Client: My target is a HigA family addiction module antitoxin: MTTTGAEGLGGMRVPKDREPTHPGEMLKEEFLVPLGITQREFAERIGVSYVRLNELVNGRRGVTPSTALRLARALGTSSEFWLRGQMVWDLYRALHDEREARALERIRPIAG

The starting antibody Fv is: VH: QITLKESGPTLVKPTQTLTLTCTVSGFSLWHSSVHWIRQPPGKALEWLGVIFRLGKPVYNAAFMSRLTITKDNSKNQVVLTMNNMDPVDTATYYCARSRFGINGLDYWGQGTLVTVSS VL: DIQMTQSPSSLSASVGDRVTITCKASQDIYHQLAWYQQKPGKAPKLLIYDATTRFTGVPDRFSGSGYGTDFTFTISSLQPEDIATYFCQQLNKPPFTFGQGTKLEIK

Modelled complex:
Amino acid sequence: MTTTGAEGLGGMRVPKDREPTHPGEMLKEEFLVPLGITQREFAERIGVSYVRLNELVNGRRGVTPSTALRLARALGTSSEFWLRGQMVWDLYRALHDEREARALERIRPIAG
Amino acid sequence: QITLKESGPTLVKPTQTLTLTCTVSGFSLWHSSVHWIRQPPGKALEWLGVIFRLGKPVYNAAFMSRLTITKDNSKNQVVLTMNNMDPVDTATYYCARSRFGINGLDYWGQGTLVTVSS
Amino acid sequence: DIQMTQSPSSLSASVGDRVTITCKASQDIYHQLAWYQQKPGKAPKLLIYDATTRFTGVPDRFSGSGYGTDFTFTISSLQPEDIATYFCQQLNKPPFTFGQGTKLEIK
């Protein structure tokens, strides 16, 4: 591991300065468009509605565990790839929400 | 203020390679994609290709054998290279931005006319 | 490739008129269509994306409608500054093709 081992025990880091790639953006730009697959064709392949897939690729819907499994099967990725992307996106958005940030500042760690 | 500006030669000879640079300002190539489009005089716009924010290019198949799009995010530059130019490639060349959430090319450069002749 | 056919190729209208331009796709593109304005000697500007959504700063007189293969762009009350060529573009499948354009002139 190239990171410090003890500090790396927290695992994945959410970028503070750079907005992460939404999993829907990843799907569209790294897979569907380069492969020449339309959203309708792909929705049919993975057994979801066109509306659901369109909302995902435009960032109006997140990846659920069910969708992650379907994406993984169709694209030859792990399901964790998609779920990690969603988690990073959600945490980034929460960390940059001013109301949430202020609420988090008021939470005191349990004394240990 | 968001801007894109195309630069490069305005005259090339047949068979030569065209290299155009799109220089961007007011936004980051880390978060946006850049398309290349051309417009032959008096004709419709032709989509040439895109380079996505993570660096993957996608090309119009009609040009794929001659076309390369690359970028350098730290220099705010996207580069179009088109080999084996022909007089029919005479056109105004544009770069344009797309970003996540807006399914369209929201800002365009002013374009540069490239003439291909002997 | 998906072909985009605009009509009319050109039209003339008076200030205050309602102007309608259509765009037809050769196959279903759902709502994945954008409209652009290009004034003489200038770069195109985005007006409408996703068939109906007005881009930031675009006046209310510009609107879009349609789904599937048939799309309509409307200027509700034509202004002198609206002289331009208008283009549609499909964003369903690469190559992301454009319509041939509609040249709008003021009488």

How does it sit?

Consultant: All structures and outcomes here come from comparing computed models, not from measurement. Numbering is sequential along each chain.

Heavy CDR-H2 lies against a helical stretch of the target, with heavy F52, L54, K56 and V58 covering target M26, E29, E30, V33 and P34. CDR-H1 meets the target loop at R18 and E19, and CDR-H3 reaches target H22, K28 and N58. The light chain touches target V33, T38, R40, Y50 and N54. This design is our initial reference.

Client: Heavy V58 rests on target V33 and P34, and heavy F100 on H22, E25, N58 and G59. Is heavy V58A with heavy F100Y better, worse or a tie?

Consultant: Far worse, by prediction. No reliable pose emerges, and the two mutations' effects cannot be separated.

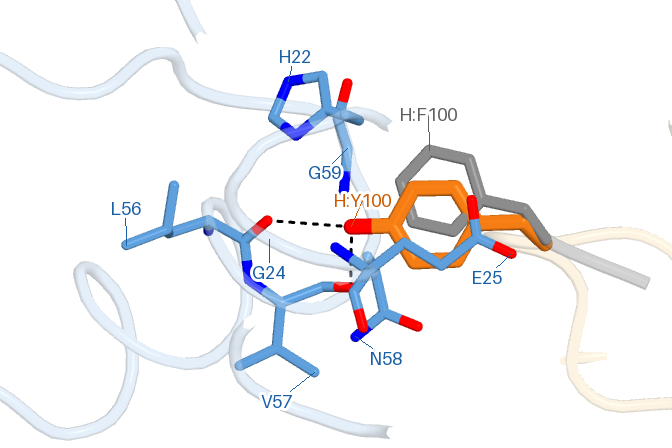
Heavy F100Y near target H22, E25 and N58, with the old side chain gray, the new orange and the target blue. Each close-up shows one of several predicted models, with close polar atoms joined by dashes; the text goes by what most predictions agree on, which may be fewer bonds.

Client: Heavy H31 touches target R18 and E19, hydrogen bonding to the latter's backbone. Could heavy H31G cost some grip?

Consultant: Yes, the predicted grip loosens greatly, leaving the placement uncertain. Glycine removes the side chain and may make the loop too flexible in this design.

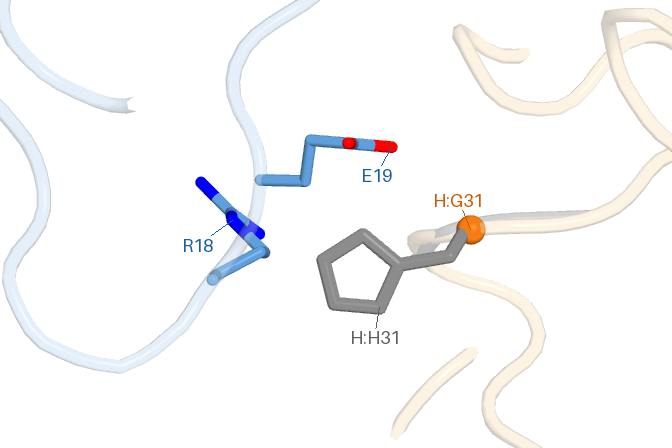
Heavy H31G beside target R18 and E19.

Client: Heavy L54 lies against target M26 and E30. Does heavy L54H increase binding, decrease it or leave it unchanged?

Consultant: Predicted binding decreases sharply, with no dependable pose. A polar ring probably suits methionine less well than leucine does.

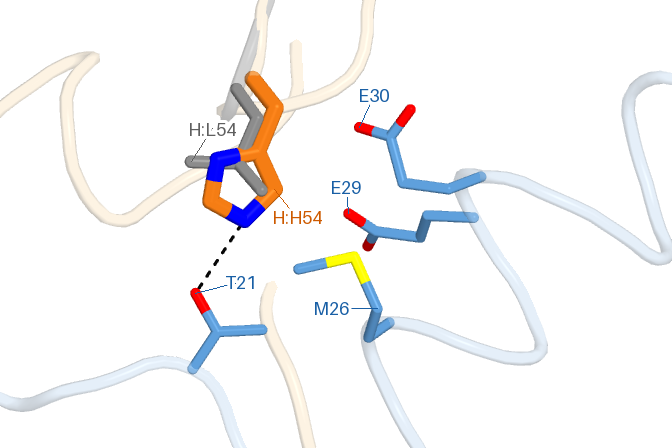
Heavy L54H near target M26 and E30.

Client: Light F96 touches target V33. How would you tag light F96L?

Consultant: Worse in the model. Leucine makes no lasting target contact, probably because it lacks the ring's reach.

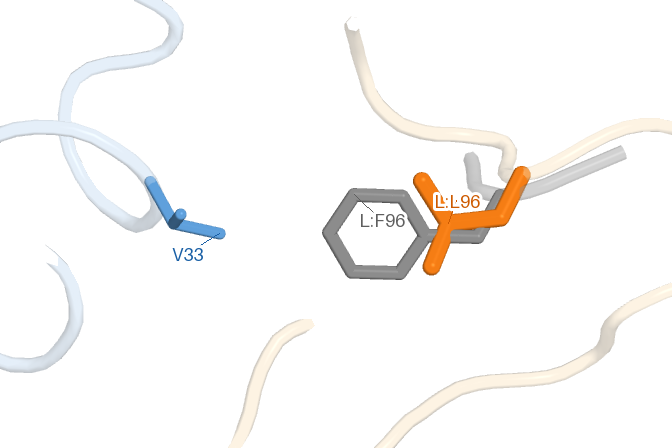
Light F96L with target V33.

Client: Light H31 leans on target Y50 and hydrogen bonds to N54. Could light H31N loosen the hold?

Consultant: No, the predicted hold tightens. Asparagine trades those contacts for a hydrogen bond to target Y50, which a compact amide may be better placed to make. This variant becomes the reference.

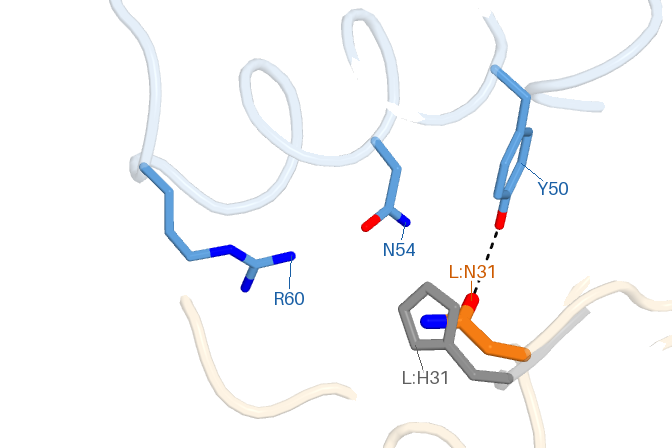
Light H31N near target Y50 and N54.

Client: Heavy R53 hydrogen bonds to the target's E19 backbone and lies against E25, forming a salt bridge. How do you classify heavy R53Y?

Consultant: As a large decrease in predicted binding, without a trustworthy pose. Tyrosine cannot supply the positive charge that target E25 probably favors.

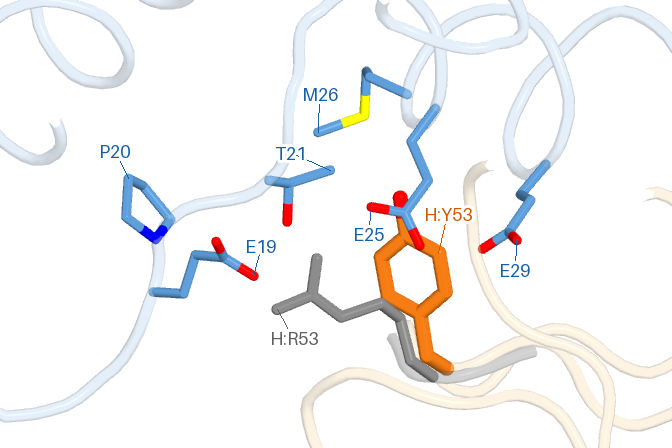
Heavy R53Y overlaid on the reference pose, near target E19 and E25.

Client: Heavy K56 touches target E30 and P34, while light Y30 contacts Y50 and R40, hydrogen bonding to the arginine. Is heavy K56N with light Y30I better, worse or level?

Consultant: Far worse, as modelled. The docking is uncertain, and either mutation or both could be responsible.

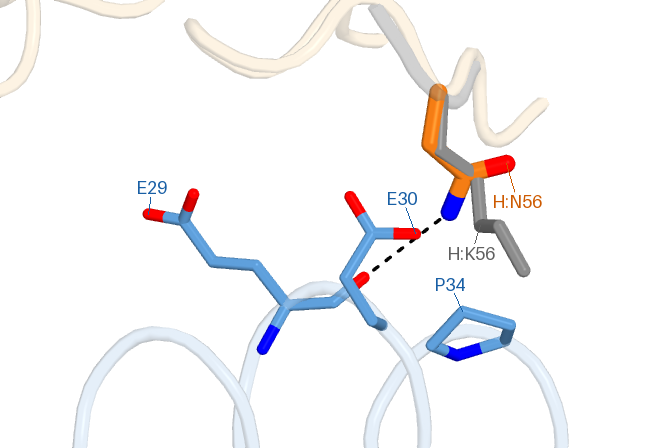
Heavy K56N near target E30 and P34.

Client: Could heavy V58K, at the valine covering target V33 and P34, weaken the grip?

Consultant: Yes, the predicted grip weakens severely, and no clear pose remains. A long, charged side chain probably fits that nonpolar patch poorly.

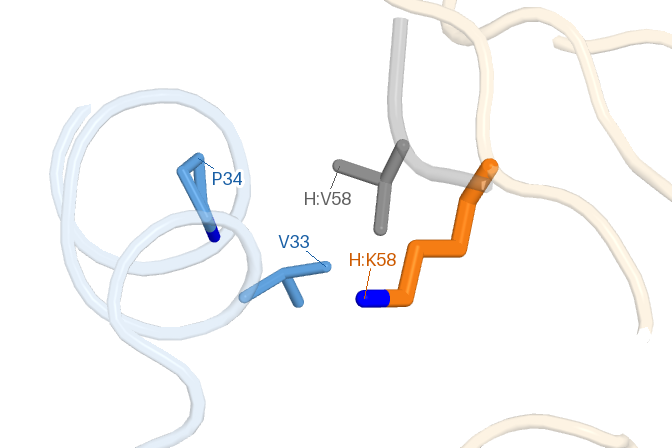
Heavy V58K beside target V33 and P34.

Client: Heavy W30 rests against target R18. Which way does binding move with heavy W30S?

Consultant: Predicted binding decreases. Serine keeps no stable target contact, although heavy F100 picks up target G24. The likely loss is the broad ring lying against arginine.

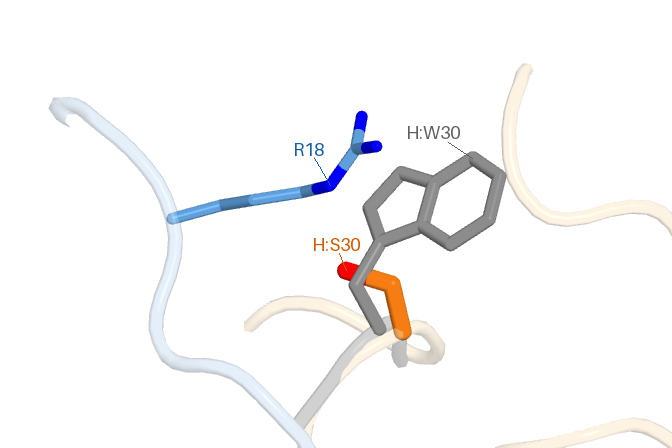
Heavy W30S with target R18.

Client: What tag goes on heavy L54V, at the leucine touching target M26 and E30?

Consultant: Far worse, according to the prediction. Valine keeps E30 but loses M26. Together with the histidine variant, this suggests a need for both nonpolar character and reach.

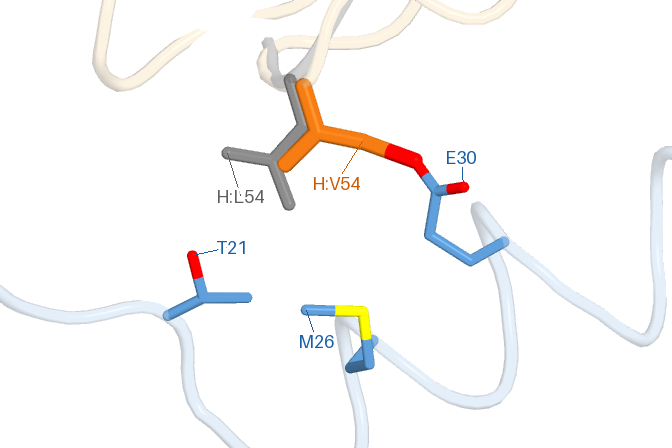
Heavy L54V near target M26 and E30.

Client: Could heavy W30Q, replacing the ring on target R18, cost grip?

Consultant: Yes, the modelled grip loosens greatly. Glutamine only grazes R18, and heavy R53 loses its hydrogen bond to the target's E19 backbone. That additional loss may explain why it fares worse than serine.

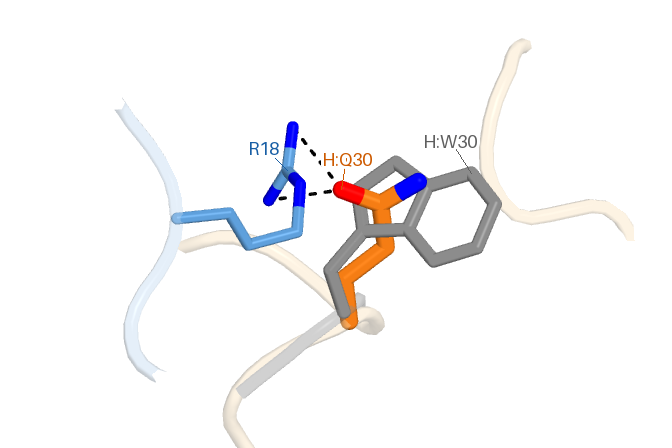
Heavy W30Q with target R18.

Client: Light D50 has no consistent target contact. Is binding increased, decreased or unchanged with light D50N?

Consultant: Sharply decreased in the prediction, with no convincing pose. The contacts do not explain this.

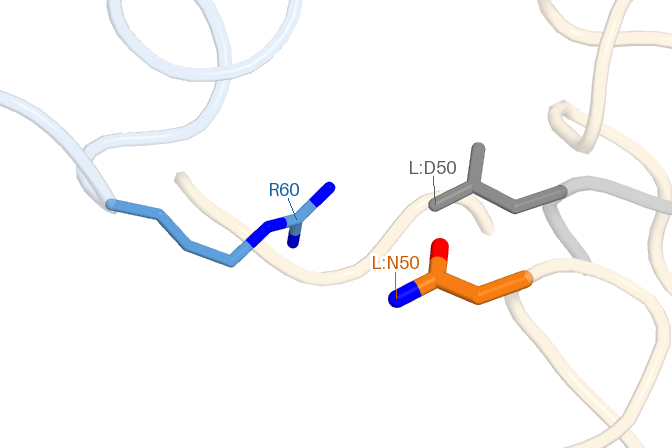
Light D50N with target R60.

Client: Heavy I102 has no regular target partner, and light P94 sits on target V33. Is heavy I102V with light P94V better, worse or a tie?

Consultant: Better by prediction, so both join the reference. Heavy V102 still lacks a partner, light V94 only brushes V33, and heavy R53 loses its packing against target E25 while keeping the salt bridge. None of this explains the gain, and neither mutation can take sole credit.

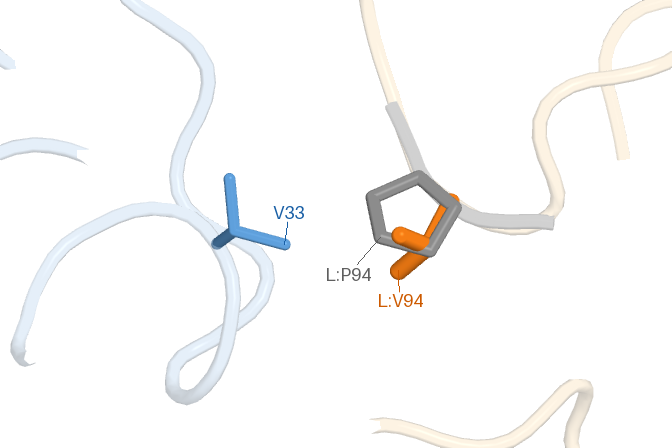
Light P94V beside target V33.

Client: Heavy F52 covers target E29 and V33, and heavy R53 now engages the E19 backbone, T21 and E25. Could heavy F52K with heavy R53H loosen the hold?

Consultant: Yes, the predicted hold is far looser, with no reliable placement. Losing the aromatic packing, the salt bridge or both could account for it.

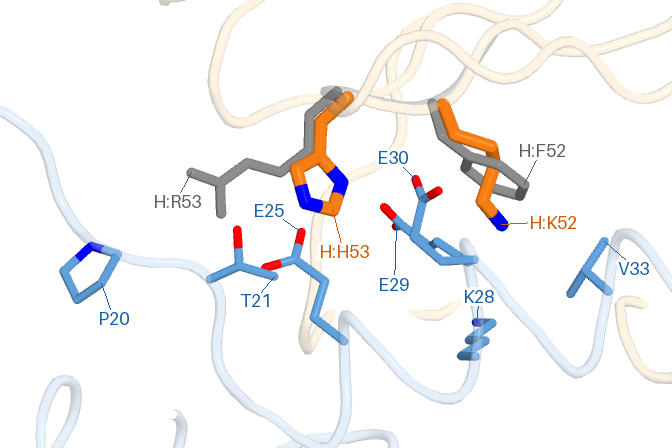
Heavy F52K and R53H overlaid on the reference pose, near target E25, E29 and V33.

Client: Light Y30 lies against target R40 and Y50, hydrogen bonding to R40. How do you classify light Y30S?

Consultant: Predicted binding increases. Serine keeps the R40 hydrogen bond and the Y50 contact. Target R40 also gains a salt bridge with light D28 and a hydrogen bond with framework residue light Y67, perhaps because removing the ring gives it room. The mutation carries forward.

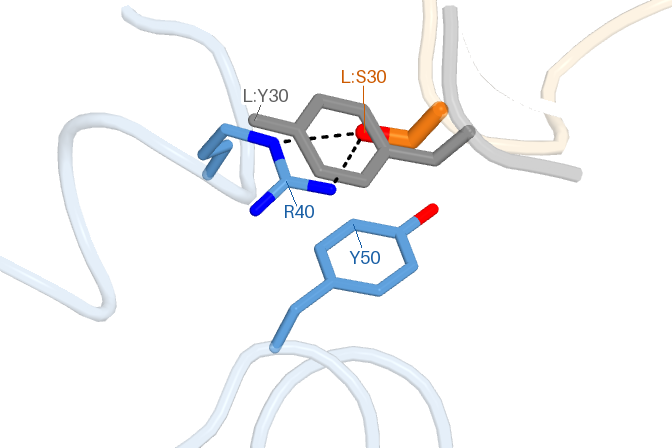
Light Y30S near target R40 and Y50.

Client: In this reference, heavy H31 touches target R18 and E19. What tag does heavy H31G get here?

Consultant: Roughly a tie in the model, so histidine stays. Glycine makes no persistent target contact. Unlike the start, this reference already lacks the histidine's hydrogen bond to the E19 backbone, which may leave less to lose. A mutation's cost can depend on the design around it.

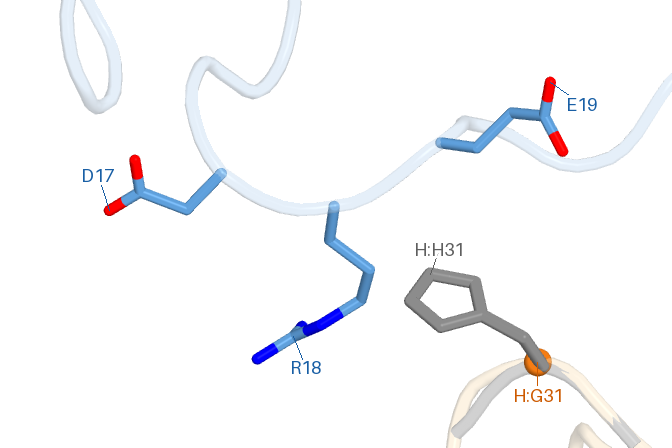
Heavy H31G near target D17, R18 and E19.

Client: Which design ranks highest overall?

Consultant: The one combining heavy I102V with light Y30S, H31N and P94V. It is predicted to be far better than the start, with a confidently modelled interface. Its sequence is: VH: QITLKESGPTLVKPTQTLTLTCTVSGFSLWHSSVHWIRQPPGKALEWLGVIFRLGKPVYNAAFMSRLTITKDNSKNQVVLTMNNMDPVDTATYYCARSRFGVNGLDYWGQGTLVTVSS VL: DIQMTQSPSSLSASVGDRVTITCKASQDISNQLAWYQQKPGKAPKLLIYDATTRFTGVPDRFSGSGYGTDFTFTISSLQPEDIATYFCQQLNKVPFTFGQGTKLEIK

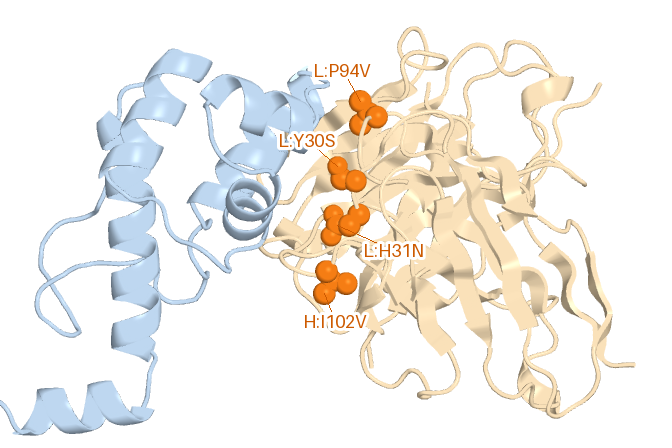
The final complex, with the target pale blue, the binder pale orange and side chains that differ from the start as orange spheres.

Client: What does this target want from a binder?

Consultant: On the heavy chain, the predictions favor a broad aromatic at 30 against target R18, arginine at 53 for target E25 and the E19 backbone, leucine at 54 reaching target M26, and a compact nonpolar residue at 58 over target V33 and P34. Heavy F52, K56 and F100 also line the interface, though no variant isolates their contributions.

On the light chain, they favor phenylalanine at 96 against target V33, and small polar residues at 30 and 31 that hydrogen bond to target R40 and Y50. They also favor keeping light D50, despite its lack of a consistent contact.

They argue against shortening the side chains that reach target R18, M26 and V33, putting polar or charged groups on the nonpolar patches, and removing the positive charge facing target E25.